The target is EspC, a Streptomyces protein annotated as an excreted virulence factor of the type VII (ESX) secretion system. The binder is a nanobody (VHH), and its modelled site is a largely helical surface that includes a short loop.

Target sequence: MSTEPEHGGELIPRPQRTPDALRVALARIAPHRLAEMEQQKNEAFALAAEHDTLGPLHGWMNLWAREVEVEWRYDLSARRRAALDTLHHTSDRADPAFRAAMDELHAVEDEATRAVSG

Starting nanobody: QLQLVESGGGLVQAGGSLRLSCTASGRTGGMGWFRQGPGKEREFVALISRSGGIMYYADSVKGRFTISRDNAKNTLYLQMNSLKSEDTAVYYCAASAFPLTRNEGEFYSWGKGTRVTVSS

In silico complex, binder last:
Amino acid sequence: MSTEPEHGGELIPRPQRTPDALRVALARIAPHRLAEMEQQKNEAFALAAEHDTLGPLHGWMNLWAREVEVEWRYDLSARRRAALDTLHHTSDRADPAFRAAMDELHAVEDEATRAVSG
Amino acid sequence: QLQLVESGGGLVQAGGSLRLSCTASGRTGGMGWFRQGPGKEREFVALISRSGGIMYYADSVKGRFTISRDNAKNTLYLQMNSLKSEDTAVYYCAASAFPLTRNEGEFYSWGKGTRVTVSS
Repeated sequence: MSTEPEHGGELIPRPQRTPDALRVALARIAPHRLAEMEQQKNEAFALAAEHDTLGPLHGWMNLWAREVEVEWRYDLSARRRAALDTLHHTSDRADPAFRAAMDELHAVEDEATRAVSG
Repeated sequence: QLQLVESGGGLVQAGGSLRLSCTASGRTGGMGWFRQGPGKEREFVALISRSGGIMYYADSVKGRFTISRDNAKNTLYLQMNSLKSEDTAVYYCAASAFPLTRNEGEFYSWGKGTRVTVSS
């Protein structure tokens, strides 16, 4: 069994925490999510303009910094993929496997958040 | 500036119920409730999408708490039933553009909180 890299983005460096760097990284590692990222930025911009504050844009940056971190780290993306697969194949929401998969998704998100908050 | 004002907190005996409200000064995206108990870090309680069609709960409150919203009144609600002493906390209303996250850094506006005390 081959060992995955500890930090899965060895083919690209971890992106800087800027909109352009995050978009470029996402285009390389998970291009299918670019439309989602752009749509959510447009929604955040509309709320920022409506309320005359940058808060929604800071929220967008925090969310997408986390999401890019998960996609960039092969260990995190693999864990998320496995947990999502379990959820899709577990029909009984009371099944302990369903609960464990939800906990794993939350753990992946928490770890990525810690990695980009610093 | 968007303002969020919580109300409805108070003292209640275990097993009782309370309904919290949060009025926003304008439209928002998704909204949620967080709480901070004595000596604890703030934790996610419940999230509702802008349309009200998607709701997500922390495991500790599932089946006991119900989140809802009335967009015509810009008001978010939390119905809390079967209250326990561990539900004692300051409850915060929060607004985000994204209904599918529980992470504090992805919420852009917060109320000052309303205190809930559950006595045994």

Residues are numbered sequentially along each chain, not by an antibody scheme. Every structure and every effect on binding described here comes from computation, not experiment. Each mutant is built on the working design, the best so far, and compared with it.

## Mutant 1: Y108F

The nanobody's Tyr108 rests against the target's Leu47, Gly55 and Pro56. With phenylalanine there, the mutant is a far better predicted binder and becomes the working design. The ring now meets target His51, Gly55 and Pro56, while binder Gln1 gains a backbone hydrogen bond to His51 and binder Arg27 reaches Glu43 and Leu47. This patch probably suits a ring with no hydroxyl to bury.

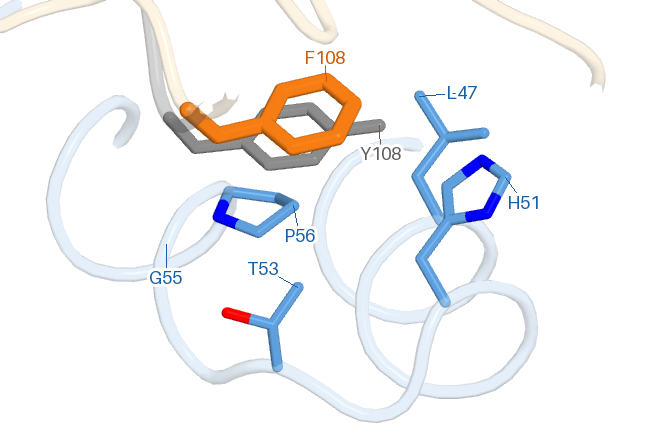
Y108F beside Leu47, His51, Gly55 and Pro56, with the old side chain gray, the new one orange and target residues blue. Each close-up shows one of several predicted models, with close polar atoms joined by dashes; the description keeps to bonds found in a majority of the models.

## Mutant 2: N103Y

Binder Asn103 only grazes target Arg66, Glu109, Asp110 and Thr113. Tyrosine makes a better predicted binder and is kept. It lies against Arg66, Glu109 and Thr113 and hydrogen-bonds to the side chain and backbone of Asp110, apparently spanning a gap too wide for asparagine.

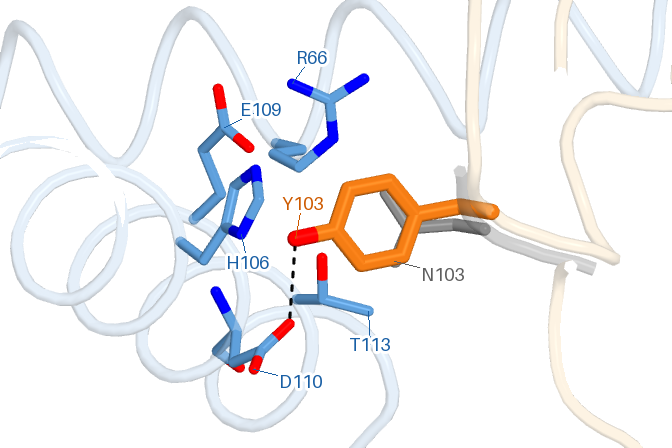
N103Y with target Arg66, Glu109, Asp110 and Thr113.

## Mutant 3: T101D

Thr101 of the nanobody makes marginal contact with target Arg66. The aspartate mutant is a far poorer predicted binder. It cannot be placed reliably on the target, so contacts offer no explanation.

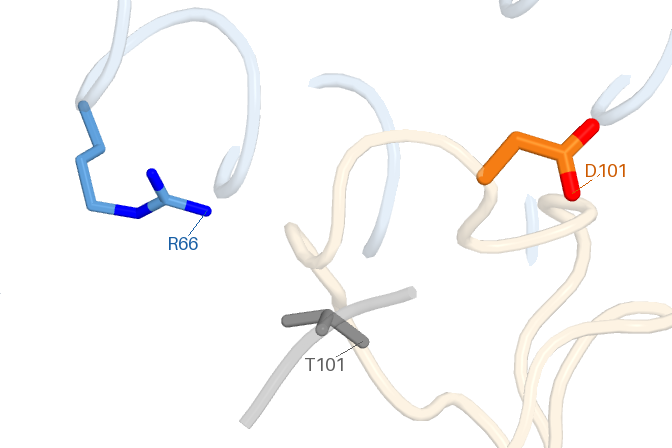
T101D laid onto the working design's pose, near target Arg66.

## Mutant 4: G26N+E106Q

Binder Gly26 brushes target His51, while binder Glu106 touches Asn62 and Leu63 and forms a salt bridge with Arg66. Together the substitutions give a much poorer predicted binder, with no trustworthy model of the complex. Losing the salt bridge is a plausible cause, but neither change is tested alone.

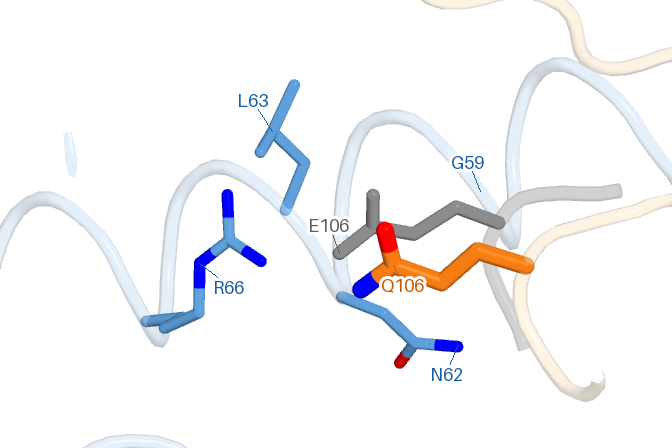
E106Q with target Gly59, Asn62, Leu63 and Arg66.

## Mutant 5: R102L+F108Y

The nanobody's Arg102 pairs with target Glu109 and Asp110, lies against His106 and hydrogen-bonds to its backbone. Binder Phe108 sits on His51, Gly55 and Pro56. This mutant is a far poorer predicted binder. Leu102 touches target Leu105 and His106 but forms no salt bridges, and Tyr108 restores the hydroxyl disfavored earlier. Both may contribute.

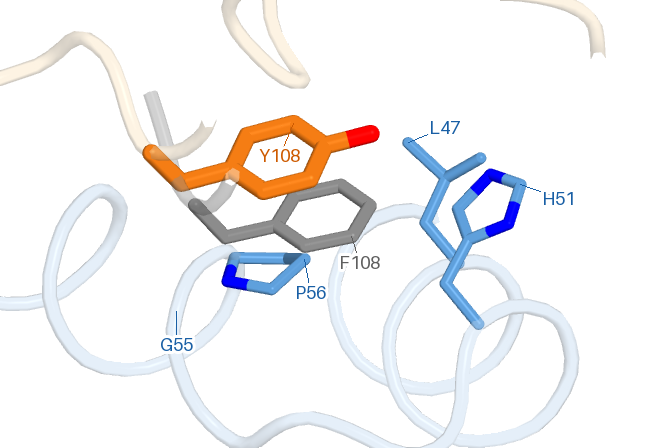
F108Y with target Leu47, His51, Gly55 and Pro56.

## Mutant 6: F98W

Binder Phe98 nestles among target Gln40, Ala44, Gly59, Trp60 and Leu63. Tryptophan yields a much poorer predicted binder. It keeps all those neighbors except Gly59, and its larger ring may be too bulky to seat well.

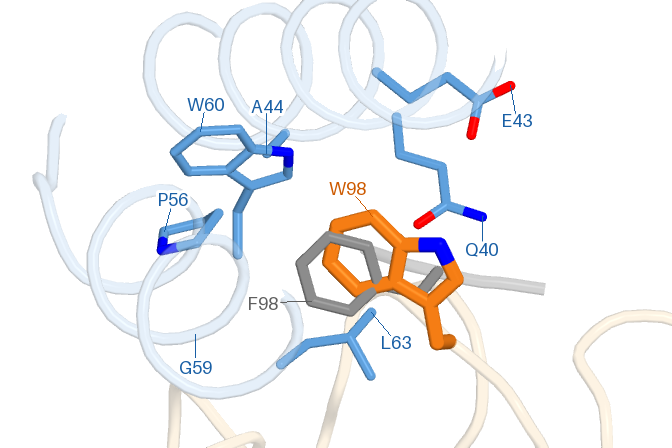
F98W among target Gln40, Ala44, Gly59, Trp60 and Leu63.

## Mutant 7: R27L

The nanobody's Arg27 forms salt bridges with target Glu43 and Glu50, leans on Leu47 and makes a backbone hydrogen bond to His51. With leucine, the design is a far poorer predicted binder. Leu27 holds no lasting contact, probably because a hydrocarbon side chain offers these acidic residues no polar partner.

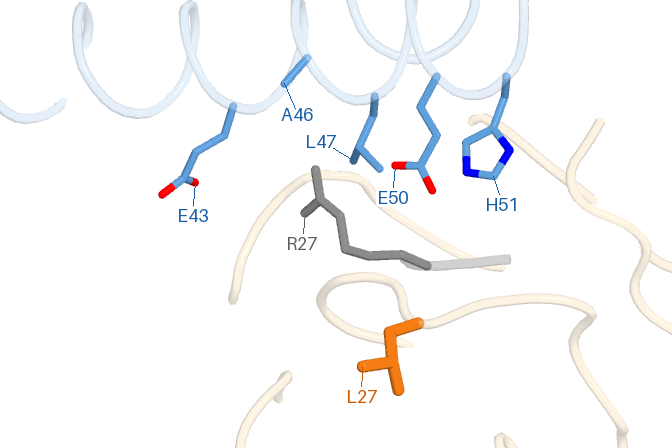
R27L with target Glu43, Leu47, Glu50 and His51.

## Mutant 8: I54S+F98L

Binder Ile54 has no stable contact with the target, whereas Phe98 occupies the site between target Gln40, Ala44, Gly59, Trp60 and Leu63. The result is a better predicted binder, and both substitutions join the working design. Ser54 also lacks stable contacts. Leu98 retains Gly59, Trp60 and Leu63, while binder Ala97 settles onto Leu47 and Pro56 and binder Pro99 onto Gln40. A smaller residue at 98 may let the loop fit more closely, though a contribution from Ser54 cannot be excluded.

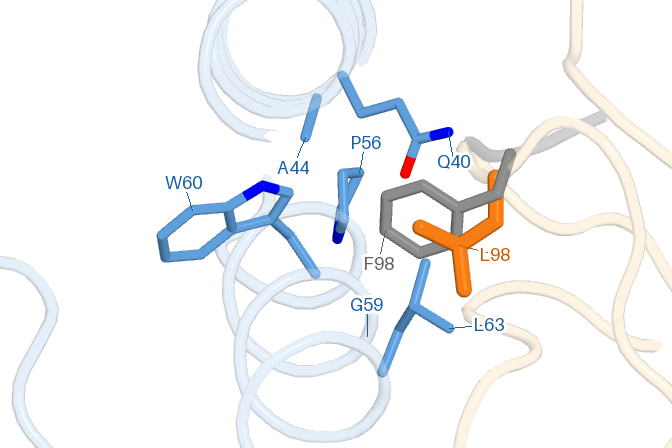
F98L among target Gln40, Gly59, Trp60 and Leu63.

## Mutant 9: R102Y+G105D

Binder Arg102 engages target His106, Glu109 and Asp110, and binder Gly105 skims Asn62. Replacing both produces a far poorer predicted binder. Tyr102 stays on His106 and hydrogen-bonds to Glu109, but the salt bridges vanish, and Asp105 hardly reaches Asn62. Removing a positive charge and adding a negative one probably suits the acidic patch badly.

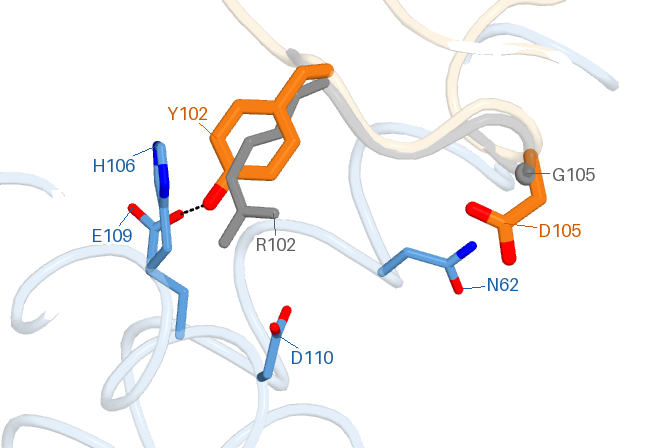
R102Y+G105D with target Asn62, His106, Glu109 and Asp110.

## Mutant 10: P99L

The nanobody's Pro99 rests on target Gln40. The leucine mutant is a poorer predicted binder. Leu99 only brushes Gln40 and Glu43, and contacts gained elsewhere in the loop do not compensate. Proline's rigid ring may help hold the loop's shape.

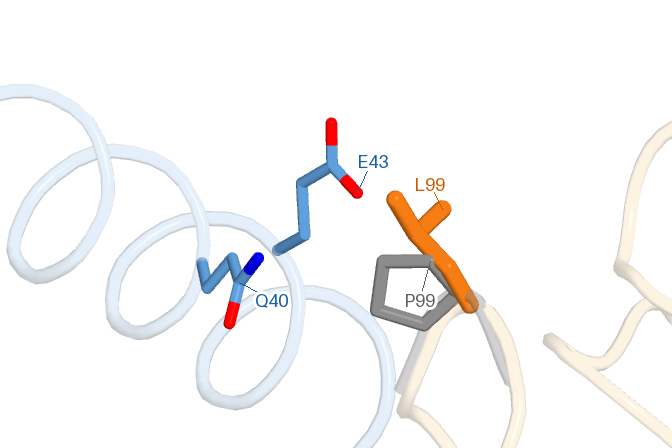
P99L beside target Gln40 and Glu43.

## Mutant 11: E106Y

Binder Glu106 now touches target Gly59 and Asn62 and retains its salt bridge to Arg66. Tyrosine here makes a much poorer predicted binder. It lies against Asn62, Leu63 and Arg66 and hydrogen-bonds to the Asn62 backbone, which suggests that extra packing cannot replace the charge pair.

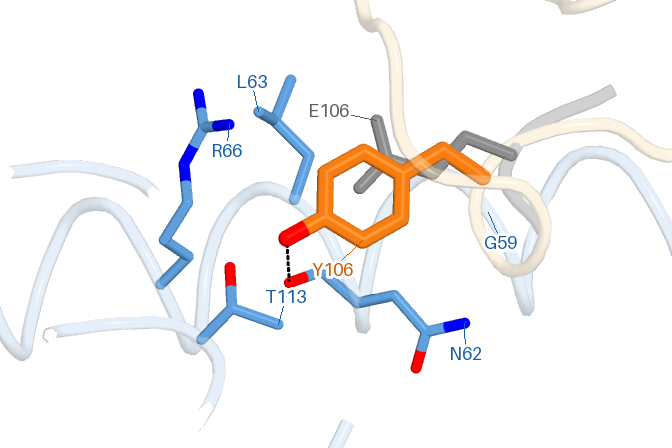
E106Y with target Gly59, Asn62, Leu63 and Arg66.

## Mutant 12: Y103N+F108W

The nanobody's Tyr103 contacts target Arg66 and Asp110, and its Phe108 covers His51, Thr53, Gly55 and Pro56. This combination is a far poorer predicted binder. Asn103 gives up the hydrogen bonds to Asp110, undoing an earlier gain. Trp108 reaches target Leu47 as binder Ala97 loses it, hinting at crowding, but tryptophan's own effect is not isolated.

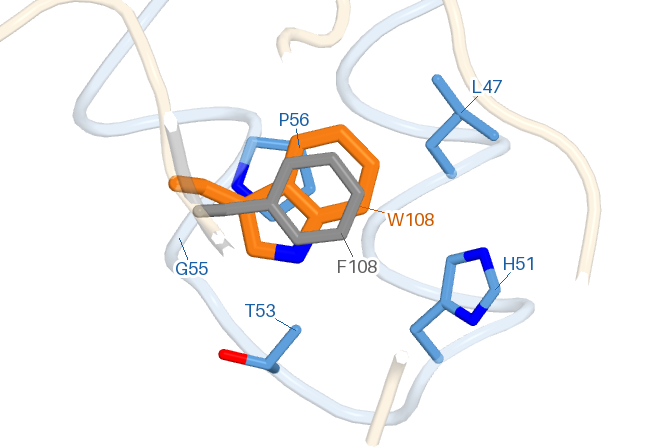
F108W with target Leu47, His51, Thr53, Gly55 and Pro56.

## Mutant 13: R102P+Y103A

Binder Arg102 and Tyr103 between them hold target Arg66, His106, Glu109 and Asp110. The double mutant is a much poorer predicted binder. Pro102 has no persistent contact and Ala103 scarcely meets Arg66, so the loss of their polar network is the likely cause.

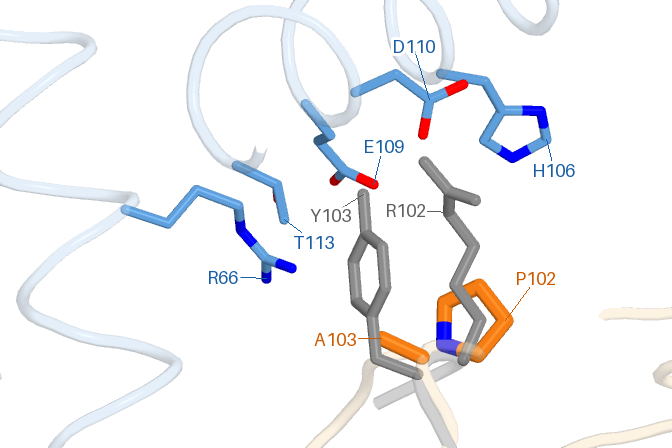
R102P+Y103A with target Arg66, His106, Glu109 and Asp110.

## Mutant 14: R27N+Y56H

Binder Arg27 bridges target Glu43 and Glu50, and binder Tyr56 lies on target Met102. The mutant is about as good a predicted binder as the working design, which stays unchanged. His56 makes little contact with Met102, while Asn27 hydrogen-bonds to Glu50 and His51. Set beside R27L, this suggests that hydrogen bonding can stand in for charge at 27, although the paired substitution clouds the comparison.

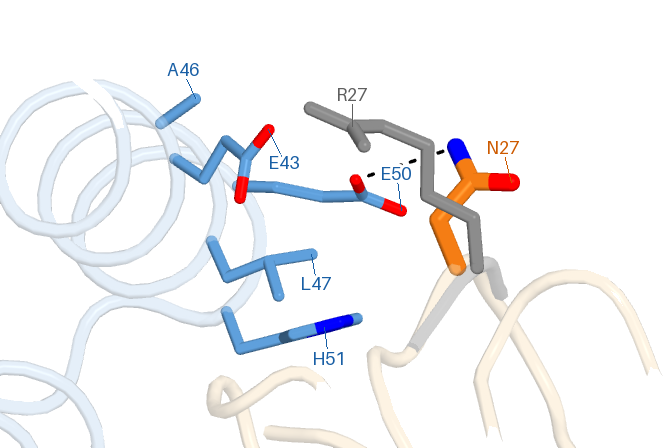
R27N with target Glu43, Leu47, Glu50 and His51.

## Mutant 15: A97F

Ala97 of the nanobody sits against target Leu47 and Pro56. Phenylalanine gives a far poorer predicted binder. The ring adds contact with target His51, but binder Gln1 loses its hydrogen bond there and binder Arg27 loses its salt bridge to Glu43. The added bulk seems to displace its neighbors.

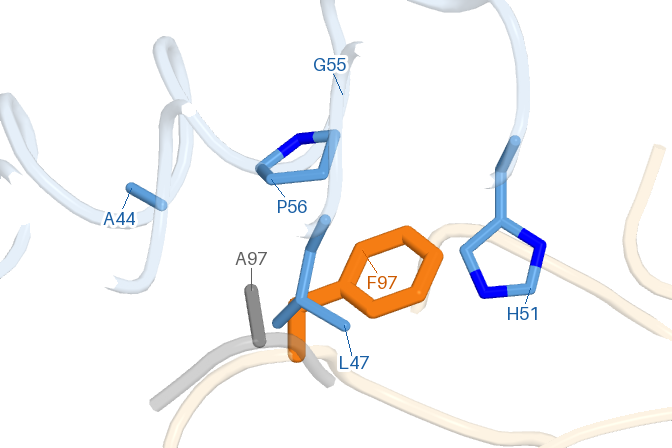
A97F with target Leu47, His51 and Pro56.

## Mutant 16: A97G

This substitution removes the methyl group of binder Ala97, which touches target Leu47 and Pro56. The mutant is neither a clearly better nor a clearly poorer predicted binder, so alanine stays. Gly97 only grazes the target, implying that the methyl contributes little.

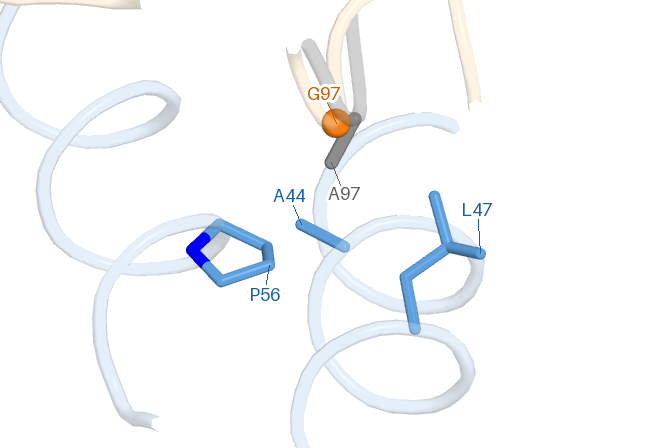
A97G with target Ala44, Leu47 and Pro56.

## The final design

The best design is mutant 8, which carries I54S+F98L+N103Y+Y108F. It is a far better predicted binder than the start, with a confidently modelled interface.

Final sequence: QLQLVESGGGLVQAGGSLRLSCTASGRTGGMGWFRQGPGKEREFVALISRSGGSMYYADSVKGRFTISRDNAKNTLYLQMNSLKSEDTAVYYCAASALPLTRYEGEFFSWGKGTRVTVSS

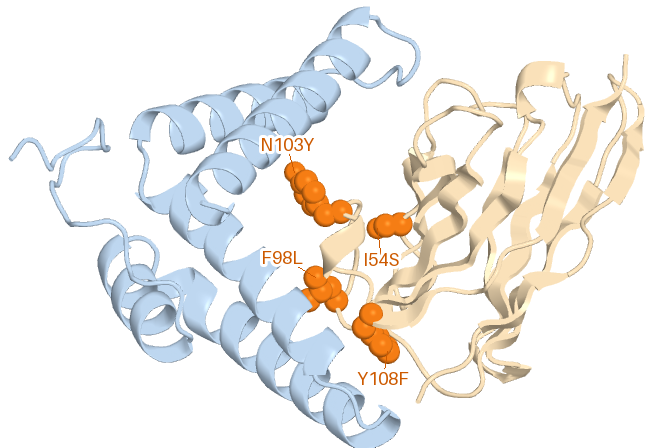
The final complex, with the target pale blue, the nanobody pale orange and side chains that differ from the start as orange spheres.

## What this target wants

The predictions favor a binder whose long third loop combines compact nonpolar residues with matched charges. On the nonpolar side, they prefer phenylalanine at 108 over target His51, Gly55 and Pro56, a small residue at 97 and proline at 99. Leucine at 98, tested only alongside Ser54, fits against target Trp60 and Leu63.

On the polar side, they favor binder Arg102 facing target Glu109 and Asp110, binder Tyr103 reaching Asp110, and binder Glu106 paired with target Arg66. Outside that loop, binder position 27 appears to need a polar partner for target Glu50, such as arginine or asparagine.

Changes to avoid in the binder, by these predictions, are extra bulk at 97 or 98, a hydroxyl on the ring at 108, leucine at 27 or 99, aspartate at 101, and giving up the charges at 102 and 106 in exchange for packing.